The target is an RCK C-terminal domain-containing protein from Cyanophyceae.

Target sequence: MWEYVTIDHQTVLVTEYNIEAGDTLKGLILAEIAYGYGVVTILYQKPPNESKLMPSDDIKLAVGDRLIVLATINGLKRIENGEIKQPTWQIMIESAPSEYAIFQGANEIVGISGCSINQARELMNNLPGILPKPLYKHQAQRLLITLKKAFVKARLIINN

Starting binder: MDFDELLEKAIDWAEEHFPNEEVRRLFIEVFKIVFRKNPNMSKEELKEFAEKFKDAFDMIVDGQ

Backbone model:
């Protein structure tokens, strides 16, 4: 059935989570539920036949979506109360040396932050600029690493 | 046939990366779920899954 382990008074489990009408998770991206609730998606299913293992962070949850998640019991309880941890890290995109870097930078921003492609392209074509939304710490660190690999200069802004 | 070979590799990987026996069991059960949904999983896909699982597990346990 469902599997679990308890480490340091935390219970970590694998469970099914189905997105119902009125669900707290509706409209969030997978990165938000991972970092905001501690609920990581192992399998994403959109009926009738779409399924993705270890899905990308930018997938937006809708009613009818079915998930298999790795989660803590406390994270699942926080979902019931809508107690999402807030993203507080801002990123400045400083420069990109080429049209290719601009294109890659936009794609990385979409894939990690879930911004629309139009928002990401607008930002990358009007550098320097700030991402349109704040990120979680690990999310921001991951974006900085992938942007650096694409030769895009970026840095954290400490405002909050 | 490919399942038995992949399972053997998954067990070896878990023994190498998880000292806690219960965590190894959790990993193996998740691997079985993942394989059921992707029965043509390659060795490279198994390694990718294993690394992502460990990163996710460590993130959840450490509280980010």
């Amino acid at each position: 059935m469902w599997e679990y382990v308890t480490i340091d008074h935390q219970t970590v489990l694998v469970t099914e989570y189905n997105i119902e009408a009125g669900d707290t998770l509706k409209g969030l991206i997978l990165a938000e539920i991972a970092y905001g609730y501690g609920v990581v998606t192992i399998l994403y299913q959109k009926p009738p036949n779409e399924s993705k293992l270890m899905p990308s962070d930018d997938i937006k949850l809708a009613v009818g979506d079915r998930l298999i998640v790795l989660a803590t019991i406390n994270g699942l309880k926080r979902i019931e109360n809508g107690e999402i941890k807030q993203p507080t890290w801002q990123i400045m995109i400083e420069s990109a040396p080429s049209e290719y870097a601009i294109f890659q930078g936009a794609n990385e921003i979409v894939g990690i932050s879930g911004c629309s492609i139009n928002q990401a392209r607008e930002l990358m074509n009007n550098l320097p600029g700030i991402l349109p939304k704040p990120l979680y710490k690990h999310q921001a660190q991951r974006l900085l690493i992938t942007l650096k690999k694409a030769f895009v200069k970026a840095r954290l802004i400490i405002n909050n | 046939m490919d399942f038995d070979e992949l399972l053997e590799k998954a067990i070896d990987w878990a023994e190498e990366h998880f000292p806690n026996e219960e965590v190894r069991r959790l990993f193996i059960e998740v691997f079985k779920i993942v394989f059921r949904k992707n029965p043509n999983m390659s060795k490279e896909e198994l390694k990718e899954f294993a690394e992502k699982f460990k990163d996710a597990f460590d993130m959840i346990v450490d509280g980010q």

Every structure and every change in binding described here is a computer model's prediction, and none has been measured.

## Round 1: Positions 25 and 60

We begin with two swaps in the binder, R25N and I60K, which together are predicted to destabilize the complex severely. Arg25, on helix 2, forms a salt bridge with the target's Glu3, while asparagine finds no lasting partner. Ile60, on helix 3, rests against the target's Gly38, Val40, Leu70 and Thr72. Lysine hydrogen-bonds to the backbone there, but brings a charge into largely nonpolar surroundings. Either swap could be costly, and the starting design remains our incumbent, the best so far.

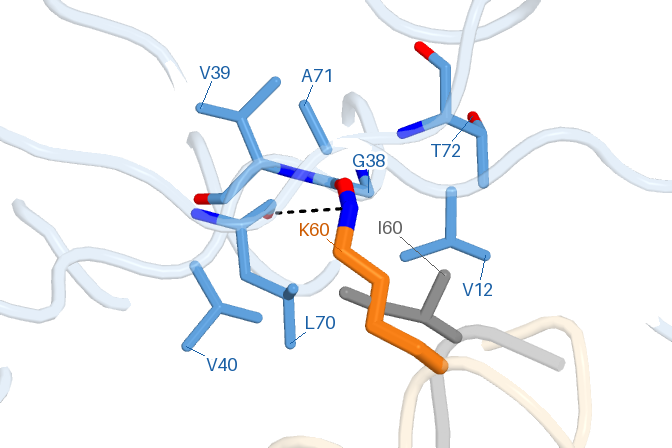
I60K near the target's Gly38, Val40 and Leu70, with the old side chain in gray, the new one in orange and target residues in blue. Dashes in these pictures mark polar contacts in a single prediction; only those that persist from model to model count as bonds in the text.

## Round 2: Position 29

E29N leaves predicted stability essentially unchanged. The binder's Glu29, on helix 2, lies against the target's Glu3, putting negative charges close together. Asparagine replaces that pairing with a hydrogen bond. It sounds helpful, but the contacts don't explain why nothing is gained, and the incumbent stays.

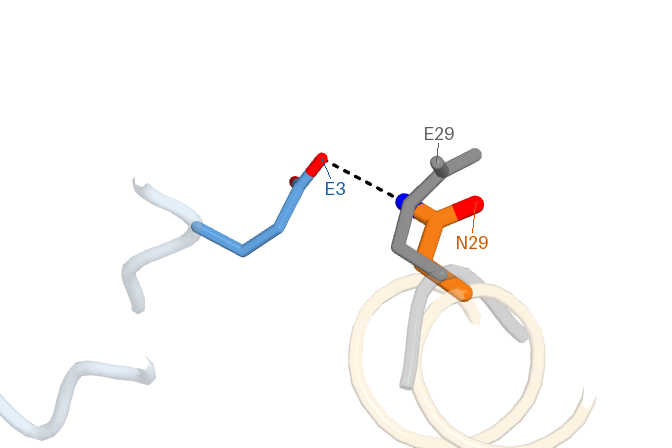
E29N beside the target's Glu3.

## Round 3: Position 26

With L26Q, the model predicts a greatly destabilized complex. The binder's Leu26, on helix 2, touches the target's strand residues Glu3 and Val14. Glutamine hydrogen-bonds to the Glu3 backbone and sits against Val5 and Val14, while the binder's Val23 and Glu29 lose their hold on this region. That bond probably cannot repay the cost of burying a polar amide among valines. We keep leucine.

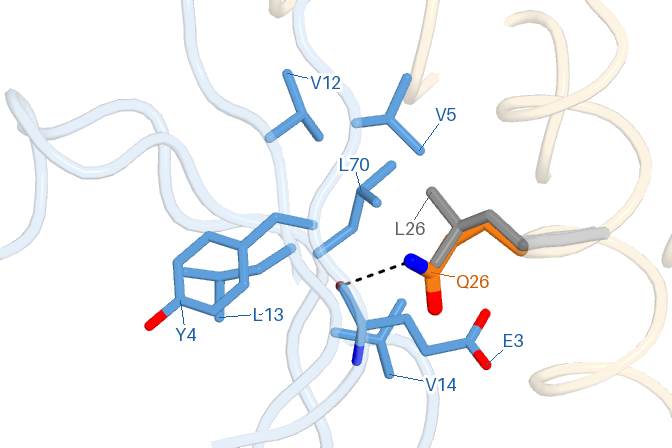
L26Q among the target's Glu3, Val5 and Val14.

## Round 4: Positions 60 and 64

Next come I60E and Q64L, a pair predicted to destabilize the complex sharply. Glutamate holds most of the binder's Ile60 contacts, but places a charge against the target's Val40 and Leu70. At the binder's tail, leucine gives up the hydrogen bond from Gln64 to the target's Lys85 and merely grazes the surface. Both are plausible liabilities, and neither is carried forward.

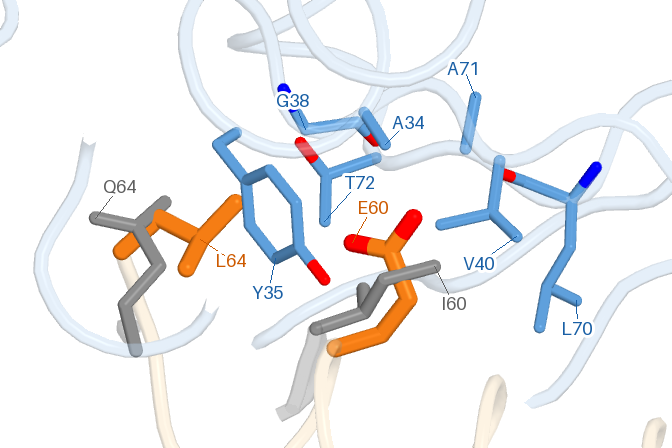
I60E and Q64L with the target's Tyr35, Val40, Leu70 and Thr72.

## Round 5: Positions 22 and 26

The combination of E22W and L26Y is predicted to destabilize the complex. The binder's Glu22, on helix 2, leans on the target's Val5, which tryptophan hardly reaches. Tyr26 spreads over the target's Glu3, Tyr4, Val5 and Val12 and hydrogen-bonds to the backbone of Leu13 and Val14. Yet the binder's Val23, Val30 and Ile60 each lose contact with part of the target. Perhaps the added bulk shifts the helices, so we stay with the incumbent.

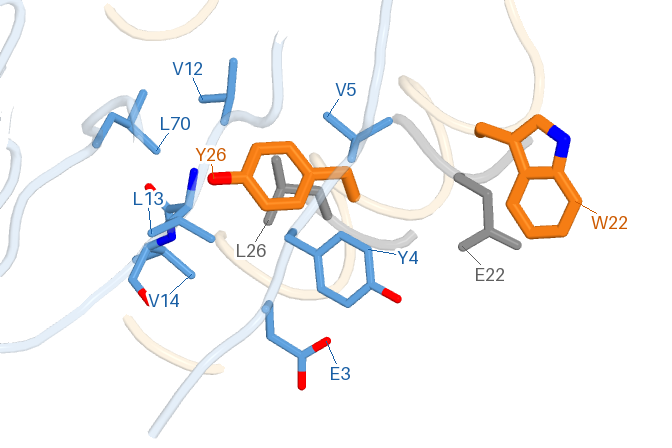
L26Y and E22W along the target's Glu3, Val5, Val12 and Val14.

## Round 6: Positions 26 and 52

For L26A with K52P, the prediction is a large destabilization. Alanine touches the target's Val5 but loses leucine's contacts with Glu3 and Val14. Pro52 meets the target's Met54 just as lysine does, although proline tends to disrupt a helix, here the binder's helix 3. We can't separate an underfilled site from a strained backbone, and both swaps are dropped.

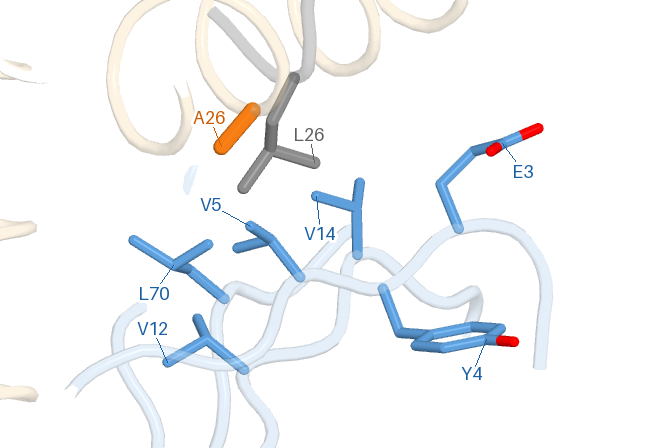
L26A facing the target's Glu3, Val5 and Val14.

## Round 7: Position 49

F49A, on the binder's helix 3, is predicted to destabilize the complex. Phenylalanine only brushes the target's Met54, and alanine actually gains contact with Leu53, so the interface offers little explanation. The ring may support the binder's own core, and it stays.

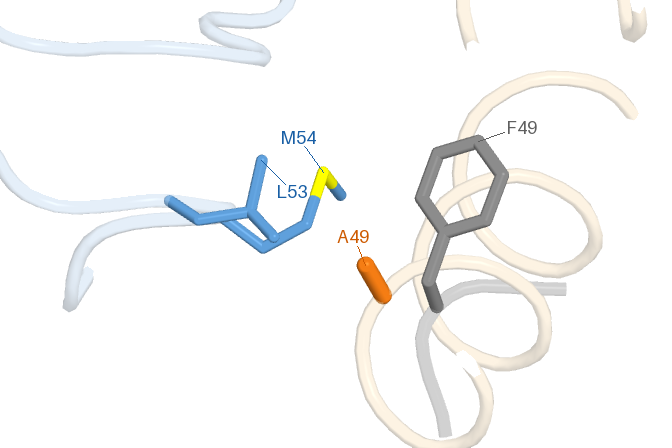
F49A near the target's Leu53 and Met54.

## Round 8: Positions 29 and 33

Together, E29Q and I33L make no appreciable difference to predicted stability. Gln29 sheds the like-charge pairing with the target's Glu3 and hydrogen-bonds to the backbone of Met1 and Glu3. Further along helix 2, Ile33 skims the target's Val14 and Ile68, whereas leucine settles against Trp2 and Ile68. The binder's Leu26 loses touch with Glu3, which may offset these gains. The incumbent holds.

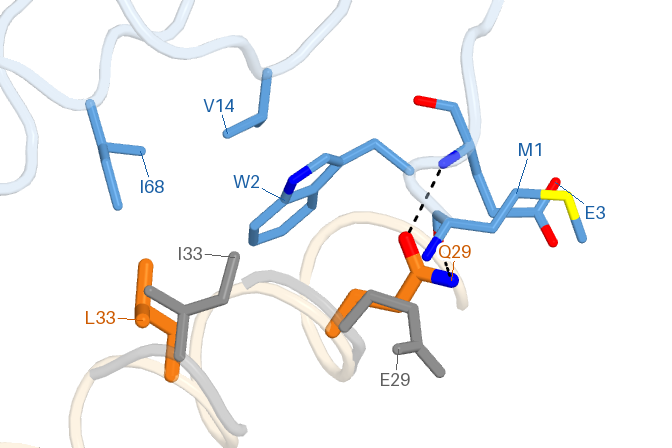
E29Q and I33L around the target's Met1, Trp2, Glu3 and Ile68.

## Round 9: Position 60

I60M is predicted to leave the complex about as stable as before. Methionine retains isoleucine's contacts with the target's Val40, Leu70 and Thr72, and exchanges Gly38 for Ala71. The patch seems to tolerate another nonpolar shape, but Ile60 remains for this round.

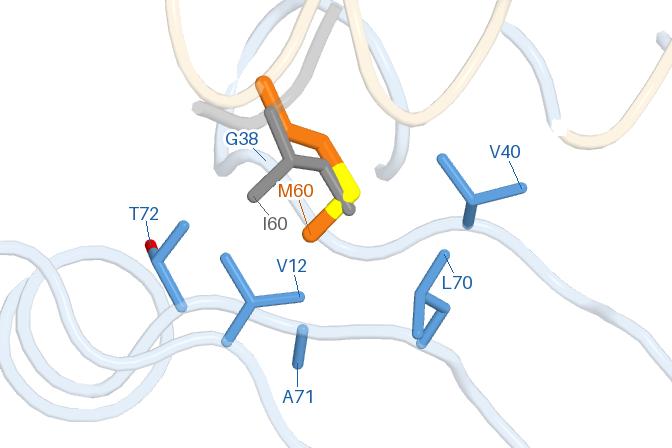
I60M against the target's Val40, Leu70, Ala71 and Thr72.

## Round 10: Position 56

The model treats A56R as roughly neutral for stability. The binder's Ala56, on helix 3, contacts the target's Val40, and arginine keeps that contact while adding a salt bridge to Asp57. Competition from water and the cost of ordering a long side chain may cancel the benefit. Alanine stays.

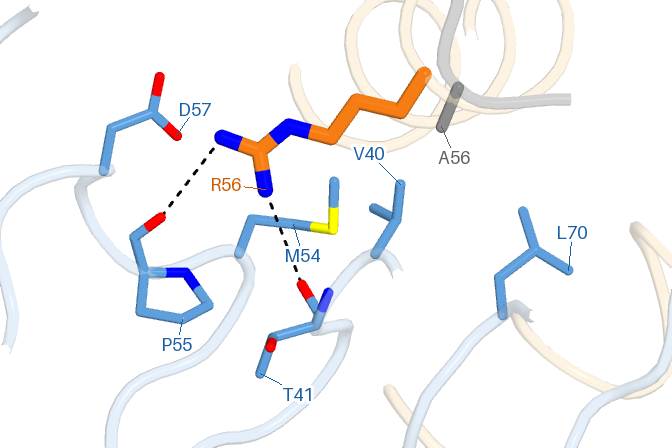
A56R with the target's Val40 and Asp57.

## Round 11: Positions 25 and 29

Pairing R25K with E29L is predicted to destabilize the complex. Lysine preserves arginine's charge but fails to maintain its salt bridge to the target's Glu3. Leu29 rests on that same glutamate, removing the repulsion but offering no polar partner. Losing the bridge is a reasonable suspect, as in round 1, though neither round isolates it. We keep the incumbent.

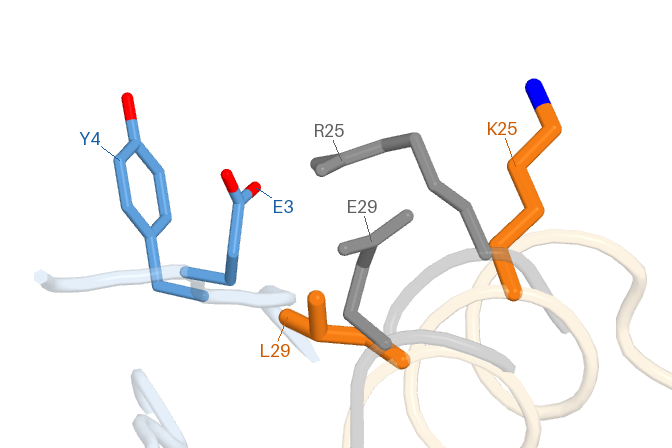
E29L and R25K near the target's Glu3 and Tyr4.

## Round 12: Positions 33 and 38

I33N and N38Y are jointly predicted to stabilize the complex. Asn33 gives up isoleucine's faint contacts with the target's Val14 and Ile68. In the binder loop after helix 2, Asn38 hardly meets the target's Leu53, whereas tyrosine lies against it. The binder's Phe49 also gains the target's Ile42 and Leu53, although some contacts elsewhere fade. Better coverage of this nonpolar patch is a plausible cause, but the swaps share the credit. Both enter the new incumbent.

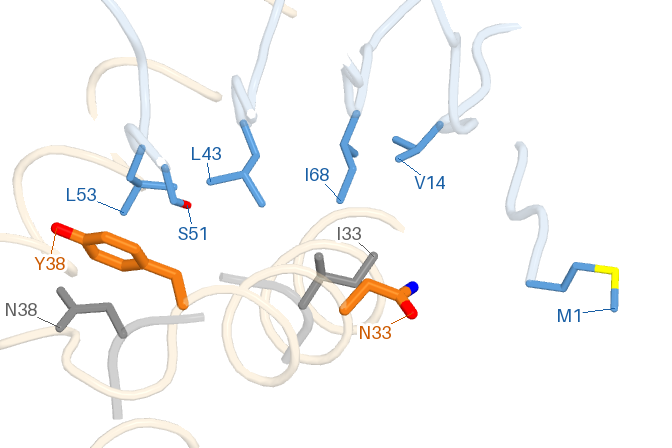
N38Y and I33N with the target's Val14, Leu43, Leu53 and Ile68.

## Round 13: Position 34

On this new background, V34W is predicted to destabilize the complex. Valine and tryptophan both reach from helix 2 to the target's Leu53. With the larger ring, however, the binder's Lys37 loses the target's Ile68, and Phe49 loses Ile42. That suggests crowding, and valine stays.

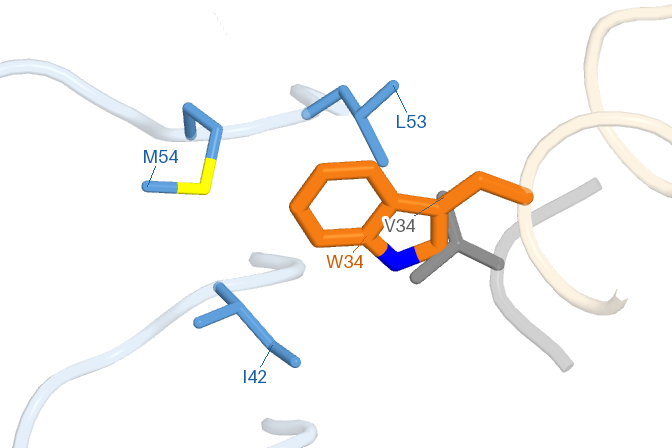
V34W beside the target's Ile42 and Leu53.

## Round 14: Position 34

V34T produces no clear change in predicted stability. Threonine, about valine's size but more polar, makes only light contact with the target's Trp2, Ile42 and Leu53. Meanwhile the binder's Tyr38 gains the target's Leu43 and Ser51, possibly compensating. Size seems to matter more than polarity here, and the incumbent stands.

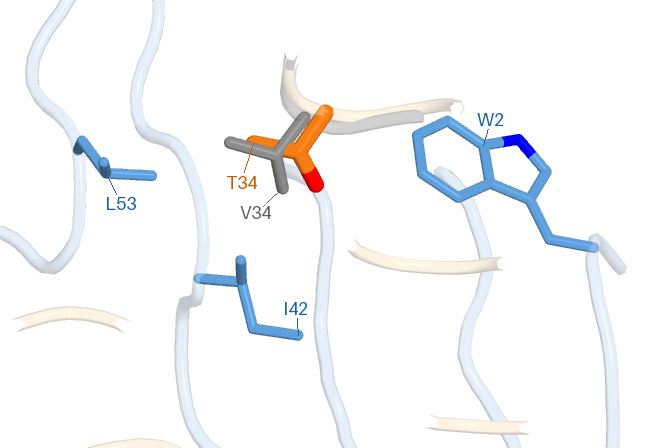
V34T among the target's Trp2, Ile42 and Leu53.

## Round 15: Positions 26 and 52

Predicted stability holds level with L26M and K52M. In the incumbent, Leu26 contacts the target's Glu3, and methionine extends across Tyr4, Val5, Val12, Leu13 and Val14 as well. Met52 preserves lysine's contact with the target's Met54. A flexible nonpolar chain appears acceptable at position 26, but the pair earns no advantage and is set aside.

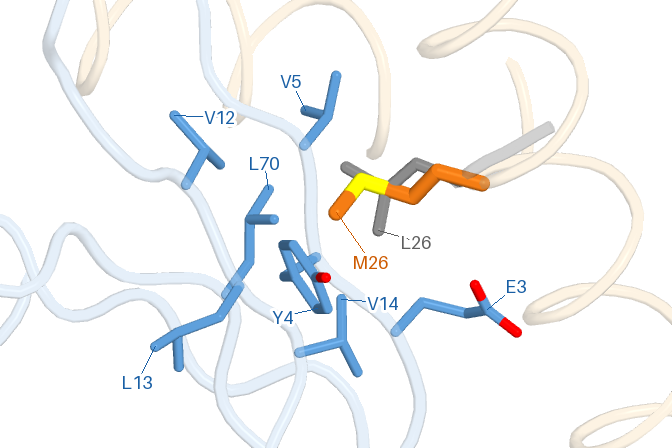
L26M across the target's Glu3, Val5, Val12 and Val14.

## Round 16: Position 60

The single swap I60V is predicted to stabilize the complex. Valine keeps isoleucine's contacts with the target's Val40 and Leu70, and trades Gly38 for Ala71. Elsewhere, the binder's Leu26, Val30 and Tyr38 gain the target's Tyr4, Trp2 and Leu43, respectively, while some other contacts lapse. A shorter nonpolar side chain may let the whole binder seat more comfortably. Val60 joins the incumbent.

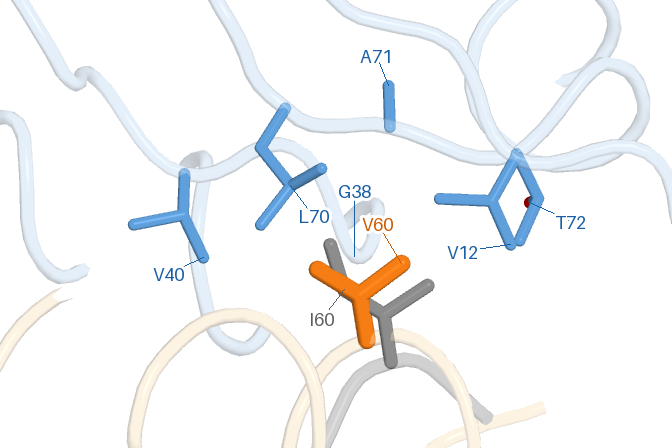
I60V against the target's Val40, Leu70 and Ala71.

## Round 17: Positions 26 and 59

L26Y with M59R is predicted to destabilize the complex heavily. Tyr26 reaches beyond leucine's contacts with the target's Glu3 and Tyr4 and forms backbone hydrogen bonds, but the binder's Arg25 loses its salt bridge to Glu3. On helix 3, Met59 covers the target's Ala34, Tyr35 and Val40, whereas arginine keeps Tyr35 and turns toward His138. Crowding at one site or lost nonpolar contact at the other could be responsible. The incumbent is retained.

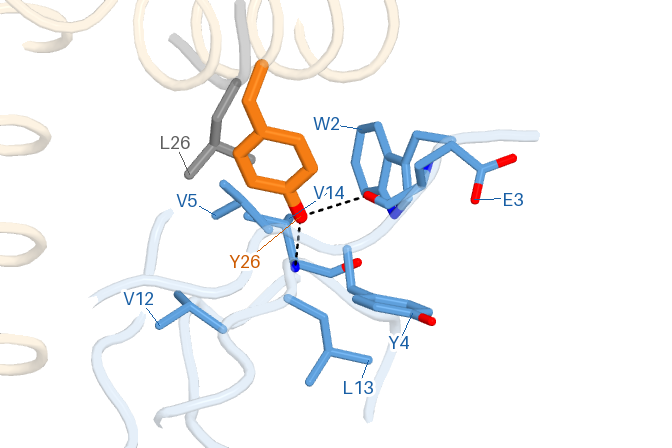
L26Y with the target's Glu3, Tyr4, Val5 and Val14.

## What this target wants

The best design overall comes from round 16 and carries I33N, N38Y and I60V. It is predicted to form a far more stable complex than the starting binder, and the model is confident in its interface.

Final binder: MDFDELLEKAIDWAEEHFPNEEVRRLFIEVFKNVFRKYPNMSKEELKEFAEKFKDAFDMVVDGQ

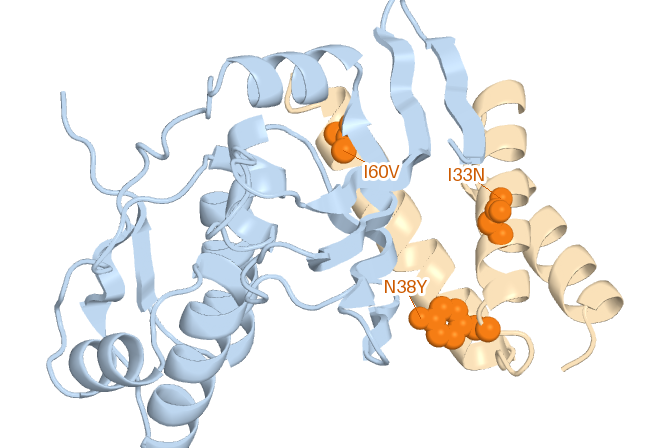
The whole final complex, with the target in pale blue, the binder in pale orange and side chains that differ from the start as orange spheres.

The predictions favor a largely nonpolar face built from the binder's helices 2 and 3. On helix 2, they favor a medium-sized nonpolar residue such as Leu26, beside the target's Glu3 and Tyr4, and a compact one such as Val34, against Trp2 and Leu53. Arg25 appears worth keeping for its salt bridge to the target's Glu3, while position 29 tolerates an amide without benefit.

Further along, the model favors Tyr38, which covers the target's Leu43 and Leu53 and hydrogen-bonds to Ser51, though it was tested only together with Asn33. On helix 3, it prefers phenylalanine to alanine at 49, and the small, nonpolar Val60 against the target's Val40, Leu70 and Ala71. The binder's Phe53, Phe57 and Met59 complete that face in the modelled complex.

The predictions most directly argue against glutamine at 26, tryptophan at 34 and alanine at 49. Evidence from paired swaps also cautions against a charge at 59 or 60, alanine or tyrosine at 26, proline at 52 and replacing Arg25. Extra hydrogen bonds and salt bridges do not by themselves improve predicted binding, and this target appears to favor side chains that fit without displacing their neighbors.